Substitutions in a Minibinder Modelled Against Phage Regulatory Protein CII

The target is the phage regulatory protein CII (CP76) from Pseudoxanthomonas winnipegensis. The site is a largely helical surface, approached by an 89-residue minibinder built from two long helices.

Target sequence: MNIVDSAHATVHAYPGGSESLAPRLGMSAAVLRSKVNPNNTTHHLSLVEADQLIGLTGDHRMLHDLAQAHGYVLQAMPAEVQDDATVMELVLDLHAANGEFARELHDALADEIITGNEMSELAKDCHGSMHAAVLLLRKLREMSKARSVRHG

Starting binder: DKEEIEKEIKDLSKYLKIFKAYYKILGDIIKELKKIIDDLISESDDGDSDEEIKLLKRFLKIVKKIKKEFEKAIERLERLIERLEEELQ

Modelled complex:
């Protein structure tokens, strides 16, 4: 999937679509639709416009798709959780996130037919589970590092 | 028909890479939990860390279970991709 497809999906999924988003970007809805149309060769979404679109929608699929295309997997910065979260809280968060993902994946694979919508939802849930796992891993590494200092 | 199958394989393969990245992170969590538990056991003088060790061992069991179930799901996804590849031939 190319980045223009991700931008099109972002605009389409937003409540009110291009009609709602375009004024906030300083353009007409027709222009926005042209800029995120994968088949359009004369209108393009600028980097600044893409940044504004992400900020206005809170939809990070453009970031995730761009990173994956370049061999990276993105993780959100865990500002609040890193300071106060206990290992117990992070394990429980991981368990909750993974339970929903694992059941959905198992059910989706049971009949050997997976729709595009089902797979998109599974990927979203997998990223959520991965986020929880990264937070837990970082906490454990901090604990490991702190204990090494005490022993050294 | 052939093009549809090729697109499905490509899409599923992208998701498989994401799932494998998650699987690796789960493995790293298990490694760190084991290290912390081992360190706590070796430094415990009179069992004053026993409750913490028990709690961390419970967390380790939870993560191991998650990893094992996800491994099964990955294997099923790999088998689906393999069957789709056979249909192209």
């Amino acid at each position: 999937m190319n980045i223009v497809d991700s931008a099109h999906a972002t605009v389409h999924a937003y409540p009110g679509g291009s009609e709602s988003l375009a004024p906030r970007l300083g353009m007409s809805a027709a222009v926005l639709r042209s800029k995120v149309n994968p088949n359009n060769t004369t209108h393009h979404l600028s980097l600044v416009e893409a940044d504004q679109l992400i900020g206005l929608t809170g939809d990070h699929r453009m970031l995730h798709d761009l990173a994956q295309a370049h061999g990276y997997v993105l993780q959100a910065m865990p500002a609040e959780v890193q300071d106060d979260a206990t290992v117990m809280e992070l394990v429980l968060d991981l368990h909750a996130a993974n339970g929903e993902f694992a059941r959905e994946l198992h059910d989706a694979l049971a009949d050997e037919i997976i729709t595009g919508n089902e797979m998109s939802e599974l990927a979203k849930d997998c990223h959520g589970s991965m986020h929880a796992a990264v937070l837990l891993l970082r906490k454990l590494r901090e604990m490991s590092k702190a204990r090494s200092v005490r022993h050294g | 028909d052939k093009e549809e199958i090729e697109k499905e394989i490509k899409d599923l393969s992208k998701y498989l890479k994401i799932f494998k990245a998650y699987y690796k992170i789960l493995g790293d969590i298990i490694k760190e939990l084991k290290k912390i538990i081992d360190d706590l056991i070796s430094e415990s003088d009179d069992g004053d860390s026993d409750e913490e060790i028990k709690l961390l061992k419970r967390f380790l069991k939870i993560v191991k279970k998650i990893k094992k179930e996800f491994e099964k799901a990955i294997e099923r996804l790999e088998r689906l991709i393999e069957r789709l590849e056979e249909e192209l031939q």

All structures and effects described here are computed, and none has been measured in the laboratory. Each mutant is compared with the template, the best design up to that point. Substituted residues always belong to the binder, and the partners they contact belong to the target.

The first mutant combines Ala21Gln, Ile29Glu and Asp39Gln. Ile29 lies in the first helix against Ala133, Leu136 and Leu137, while Ala21 grazes Met130 and Asp39 grazes Arg147. The predicted effect is strongly negative, and the template stands. No reliable binding arrangement emerges. Burying a carboxylate among hydrophobic side chains is a plausible cause, although the other substitutions may contribute.

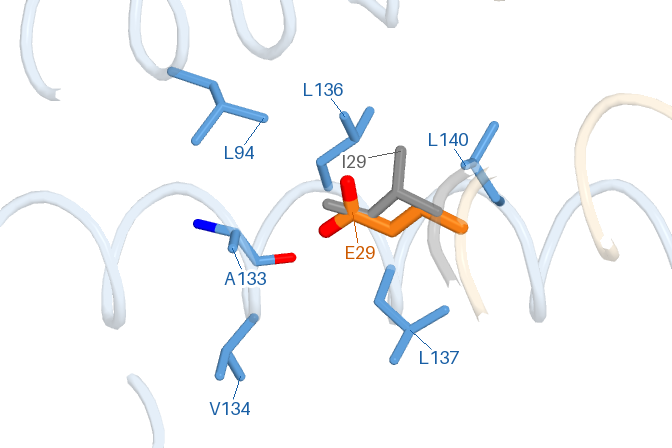
Ile29Glu near target Ala133, Leu136 and Leu137, with the old side chain in gray, the new one in orange and target residues in blue. These views use one predicted model apiece and draw its polar contacts as dashes; the text counts only contacts that most of the models share.

Glu32His, Lys35Glu, Leu56Thr and Ala73Pro are tested together. Glu32 forms a salt bridge with Arg141 and a hydrogen bond with Ser144, Lys35 skims Ser144 and Ser148, Leu56 has no steady partner, and Ala73 meets Leu105. The combination is predicted to be neutral and is not kept. His32 rests against Leu137, Leu140 and Arg141, and Pro73 still meets Leu105. The polar bonds of Glu32 appear dispensable, as does the salt bridge from binder Arg83 to target Glu112, which also disappears.

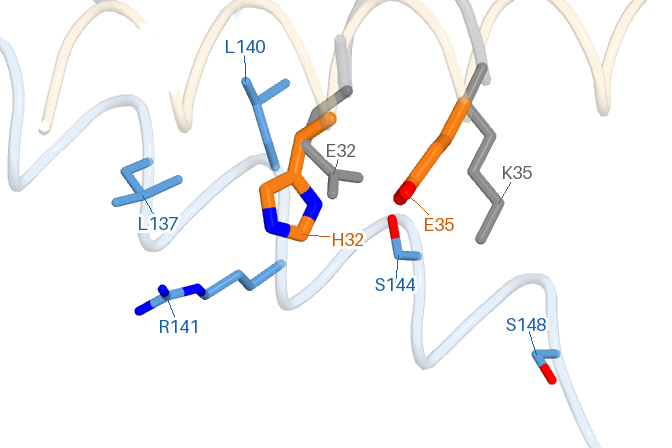
Glu32His and Lys35Glu beside target Leu140, Arg141 and Ser144.

Another mutant carries Lys14Asn, Leu33Ile and Glu71Leu. Lys14 makes a backbone hydrogen bond with Gln68, Leu33 touches Leu140, and Glu71 is clear of the target. The modelled interaction is essentially unchanged, so the template remains. Asn14 lets go of Gln68 and Ile33 keeps Leu140, suggesting that the hydrogen bond matters little and that either aliphatic isomer serves at position 33.

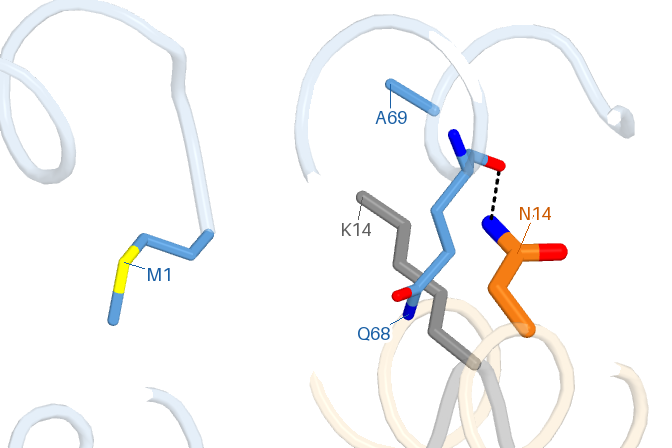
Lys14Asn near target Gln68 and Ala69.

Tyr22Phe, Phe59Arg and Arg76Ala alter both helices. Tyr22 sits among Leu94, Phe101, Cys126, Ser129, Met130 and Ala133 and hydrogen-bonds to Asn98. Phe59 covers Val87, Met88 and Val91, and Arg76 bonds to His106 and the Leu109 backbone. This mutant falls far behind in the prediction and is discarded. Phe22, lacking the hydroxyl, loses Asn98, Leu94 and Phe101. Arg59 brings charge to a nonpolar patch and loses Val87, and Ala76 hardly reaches Leu109. Each could be costly, and their shares cannot be separated.

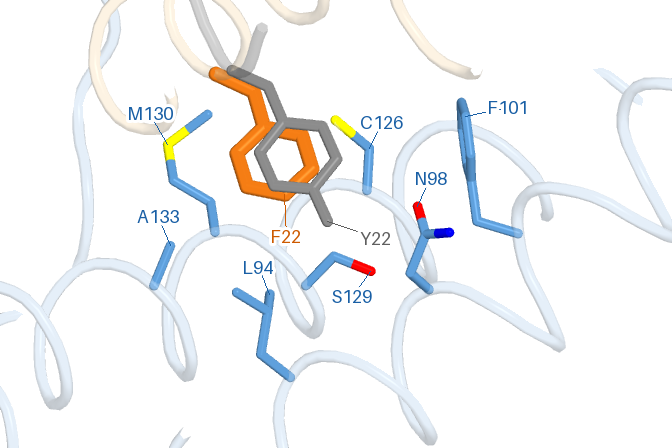
Tyr22Phe among target Leu94, Asn98, Phe101 and Met130.

Phe19Ala is accompanied by Glu32Gln and Ile36Val. The ring of Phe19 lies against Phe101, Leu105 and Cys126, Glu32 pairs with Arg141, and Ile36 contacts Leu140, Met143 and Ser144. The substitutions are expected to reduce affinity sharply and are dropped. The binder has no dependable placement in the model. Since histidine was tolerated at position 32, suspicion falls on the lost hydrophobic bulk, particularly the ring at position 19.

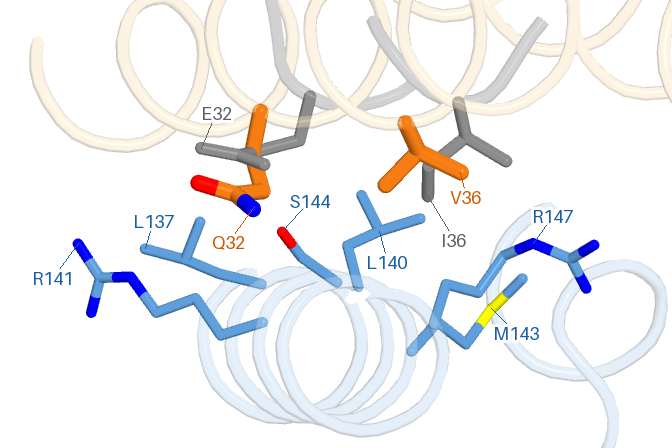
Glu32Gln and Ile36Val facing target Leu140, Arg141, Met143 and Ser144.

Tyr15Leu, Ile18Leu, Phe19Tyr and Glu32Leu all fall in the first helix. Tyr15 touches Met119 and Ala123, and Ile18 touches Gln68, Cys126 and His127; Phe19 and Glu32 sit as before. The modelled interaction gets stronger, and this mutant becomes the template. Leu15 now meets Leu122 and Ala123, Leu18 extends to Ala123 and Met130, and Tyr19 keeps the partners of phenylalanine. Leu32 lies along Leu140 and Arg141. Both binder Glu32 and Asp28 give up salt bridges to target Arg141, so improved nonpolar fit may outweigh exposed ion pairs here.

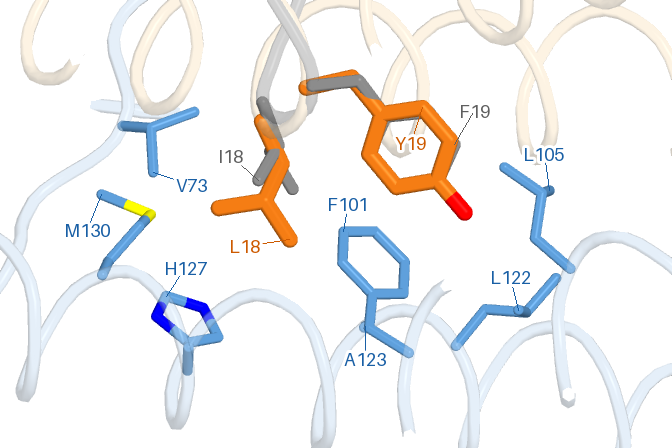
Ile18Leu and Phe19Tyr near target Phe101, Leu105, Ala123 and Met130.

The new template receives Leu12Ala, Lys35Arg and Glu43Gln. Leu12 leans on Met119, Lys35 brushes Ser144, and Glu43 forms a salt bridge with Arg147 beside His151. The result is predicted to be deleterious, and the mutant is set aside. Ala12 scarcely reaches Met119, Arg35 remains peripheral, and Gln43 exchanges the salt bridge for hydrogen bonds to Arg147 and His151. Lost hydrophobic contact at position 12 is a reasonable explanation, though it is not isolated.

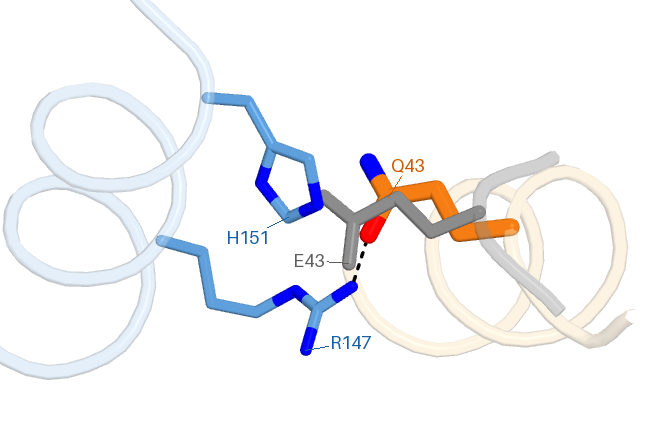
Glu43Gln beside target Arg147 and His151.

Lys14Asn recurs alongside Tyr19Phe and Ile66Met. In this template Lys14 only grazes Gln68, Tyr19 contacts Phe101, Leu105 and Cys126, and Ile66 in the second helix contacts Leu94, His95 and Asn98. The predicted effect is positive, and all three are carried forward. Asn14 settles against Gln68, while Phe19 and Met66 keep their predecessors' partners. Such similar contacts do little to explain the gain, though phenylalanine may suit its nonpolar surroundings better than tyrosine.

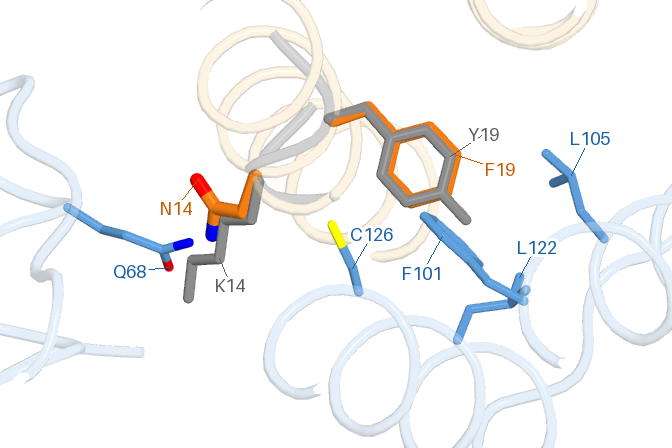
Tyr19Phe and Lys14Asn with target Gln68, Phe101, Leu105 and Cys126.

Leu18Thr, Leu56Phe and Ala73Gly follow. Leu18 spans Ala123, Cys126, His127 and Met130, Leu56 now touches Met143, and Ala73 touches Leu105. The mutant comes out ahead in the prediction and takes over as template. Thr18 fits against Val73, Cys126 and His127, Phe56 bridges Val87 and Met143, and Gly73 only skirts Leu105 and Leu109. Binder Tyr22 also gains contact with target Leu94. The smaller side chains may let the helices seat better, but no single substitution can be credited.

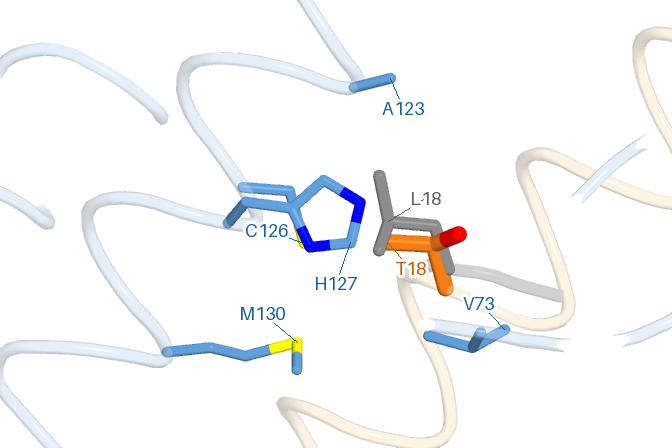
Leu18Thr near target Val73, Cys126 and His127.

Glu8Leu, Ile29Val, Glu43Asp and Arg76Glu are then introduced. Glu8 is marginally in contact with Ile114, Ile29 occupies its patch around Leu136, Glu43 pairs with Arg147, and Arg76 bonds to the Leu109 backbone. The predicted effect is negligible, and none is retained. Leu8 stays peripheral, Val29 holds Leu136 and Leu137, and Asp43 preserves the salt bridge. Glu76 loses the hydrogen bond but still lies against Leu109. Position 29 thus seems to tolerate a smaller hydrophobe, and position 76 does not appear to require arginine.

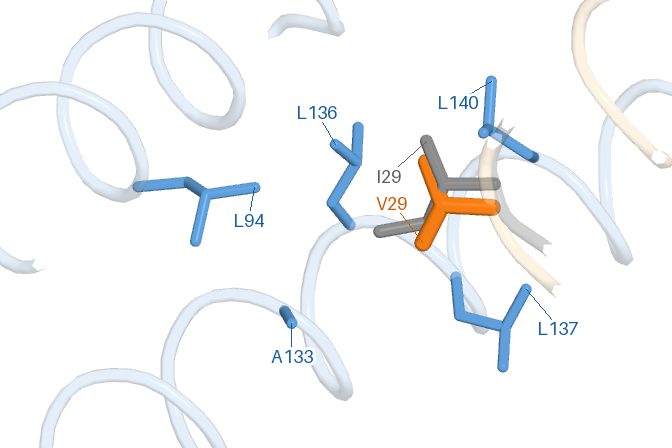
Ile29Val facing target Ala133, Leu136 and Leu137.

With Asp28Ser, Phe56Ile and Leu77Phe, the residues replaced are Asp28 against Leu137, Phe56 between Val87 and Met143, and Leu77 at the fringe of Ile114. The mutant draws level in the prediction, leaving the template in place. Ser28 keeps Leu137, Ile56 loses steady contact, and Phe77 reaches Leu105 and Ile114. A gain at position 77 may offset a loss at 56, or neither may matter much.

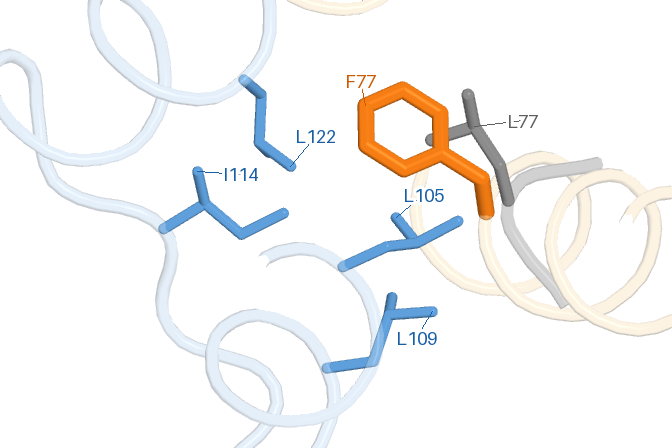
Leu77Phe near target Leu105 and Ile114.

Thr18Ile, Ala21Trp and Met66Thr make up the next mutant. Thr18 adjoins Val73, Cys126 and His127, Ala21 faces Met130, and Met66 covers Leu94, His95 and Asn98. The modelled interaction gets much weaker, and the mutant is rejected. Ile18 contacts Gln68, Cys126, His127 and Met130, and Trp21 reaches Val73 and Met130. Thr66 hydrogen-bonds to Asn98 but abandons Leu94 and His95. Binder Leu12, Asn14 and Tyr22 lose target Ile114, Gln68 and Phe101, respectively. Tryptophan may be displacing the first helix, while threonine probably leaves position 66 underfilled.

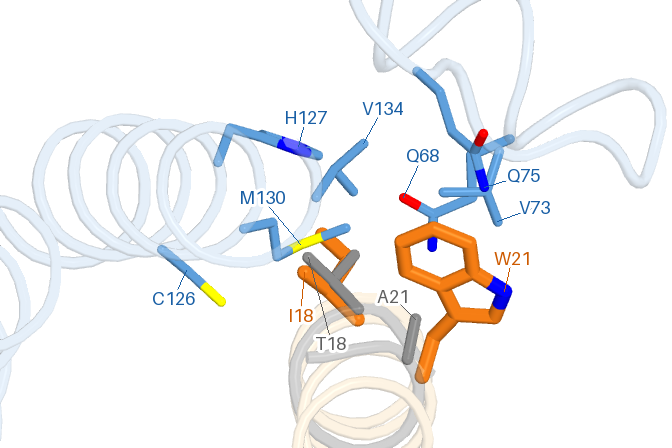
Thr18Ile and Ala21Trp with target Gln68, Val73, His127 and Met130.

Leu40Lys, Glu43Leu and Ile62Thr replace Leu40 against Arg147, Glu43 bonded to Arg147 and His151, and Ile62 against Val91 and His95. Little change in affinity is predicted, and the template is kept. Lys40 places a positive charge near Arg147, Leu43 touches that arginine without a salt bridge, and Thr62 only brushes His95. This tolerance suggests that the end of the site contributes little, and that the earlier Glu43Gln mutant did not suffer simply from losing its ion pair.

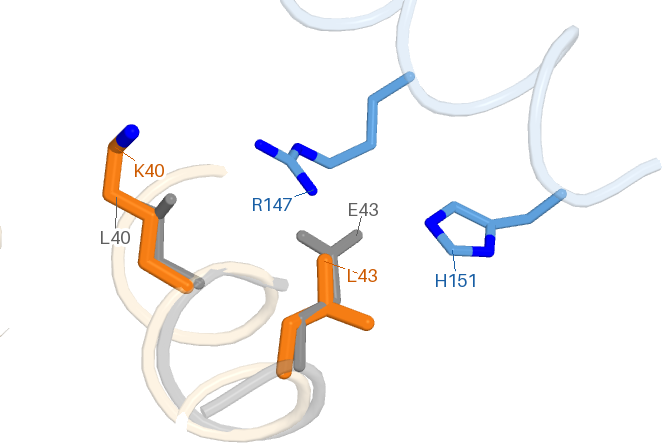
Glu43Leu and Leu40Lys beside target Arg147 and His151.

Lys17Met, Ile25Leu and Leu32Ala are examined together. Lys17 skims Val73, Ile25 contacts Met130 and Ala133, and Leu32 contacts Leu140 and Arg141. They are expected to reduce affinity and are not adopted. Met17 reaches Gln68, Gly71 and Val73, and Leu25 adds Val134, but Ala32 retains only Leu140. Alanine may be too short to cover the aliphatic stem of Arg141.

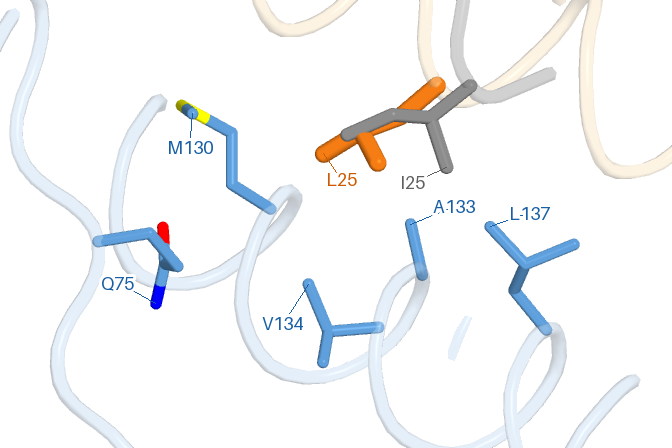
Ile25Leu near target Met130, Ala133 and Val134.

Ile25Leu is also combined with Asp46Ser and Met66Ile. Ile25 again starts against Met130 and Ala133, Asp46 lies in the connecting loop without a steady partner, and Met66 covers Leu94, His95 and Asn98. This set is predicted to be neutral and is not carried forward. Leu25 adds Gln75 and Val134, Ser46 stays free, and Ile66 keeps His95 and Asn98. Leucine therefore seems acceptable at position 25, pointing to Leu32Ala or Lys17Met as the source of the preceding loss.

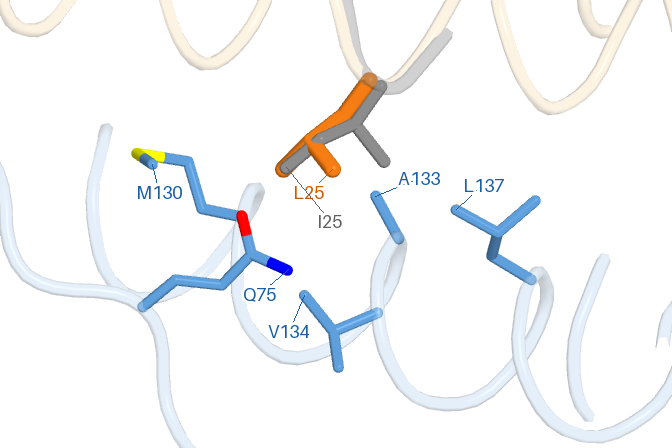
Ile25Leu with target Gln75, Met130, Ala133 and Val134.

Phe19Ala is joined by Leu55His and Met66Phe. Phe19 rests against Phe101, Leu105 and Cys126, Leu55 lightly touches Met88, and Met66 lies over Leu94, His95 and Asn98. The combination is predicted to be severely deleterious and is discarded. Ala19 retains only a faint contact with Cys126, His55 has no steady partner, and Phe66 keeps the partners of methionine. Binder Leu12, Leu15 and Tyr22 lose target Ile114, Ala123 and Phe101. Both mutants containing Ala19 fare very poorly, supporting an anchoring role for the ring, although crowding by Phe66 cannot be excluded.

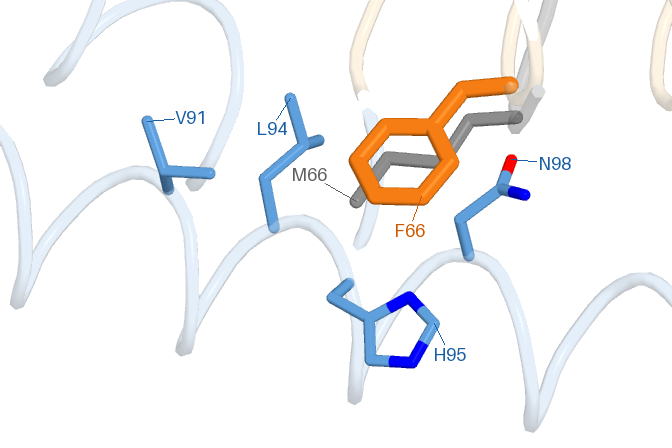
Met66Phe near target Leu94, His95 and Asn98.

The best design overall is the template established by Leu18Thr, Leu56Phe and Ala73Gly. It differs from the starting binder by Lys14Asn, Tyr15Leu, Ile18Thr, Glu32Leu, Leu56Phe, Ile66Met and Ala73Gly, and comes out far ahead of it in the prediction, with a confidently modelled interface.

Final binder: DKEEIEKEIKDLSNLLKTFKAYYKILGDIIKLLKKIIDDLISESDDGDSDEEIKLFKRFLKIVKKMKKEFEKGIERLERLIERLEEELQ

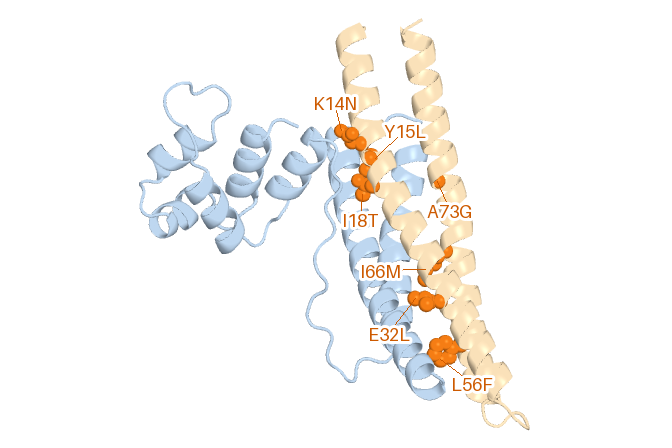
The final complex, with the target in pale blue, the binder in pale orange and side chains that differ from the start as orange spheres.

For this target, the predictions favor a continuous hydrophobic face with an aromatic centre. Binder position 19 calls for a ring against target Phe101, Leu105 and Cys126, and Tyr22 is best preserved, with its hydroxyl directed at target Asn98. Along the first helix, the favored residues are leucine at 12 and 15, threonine at 18, alanine at 21, and aliphatic side chains at 25, 29, 32, 33 and 36, which follow the target from Met130 to Arg141. On the second helix, they are phenylalanine at 59 over target Val87, Met88 and Val91, and methionine or isoleucine at 66. The peripheral salt bridges appear optional. Because substitutions were always tested in groups, the cautions are inferences: avoid charge at 29 and 59, bulk at 21, a small polar residue at 66, and truncation to alanine at 12, 32 and especially 19.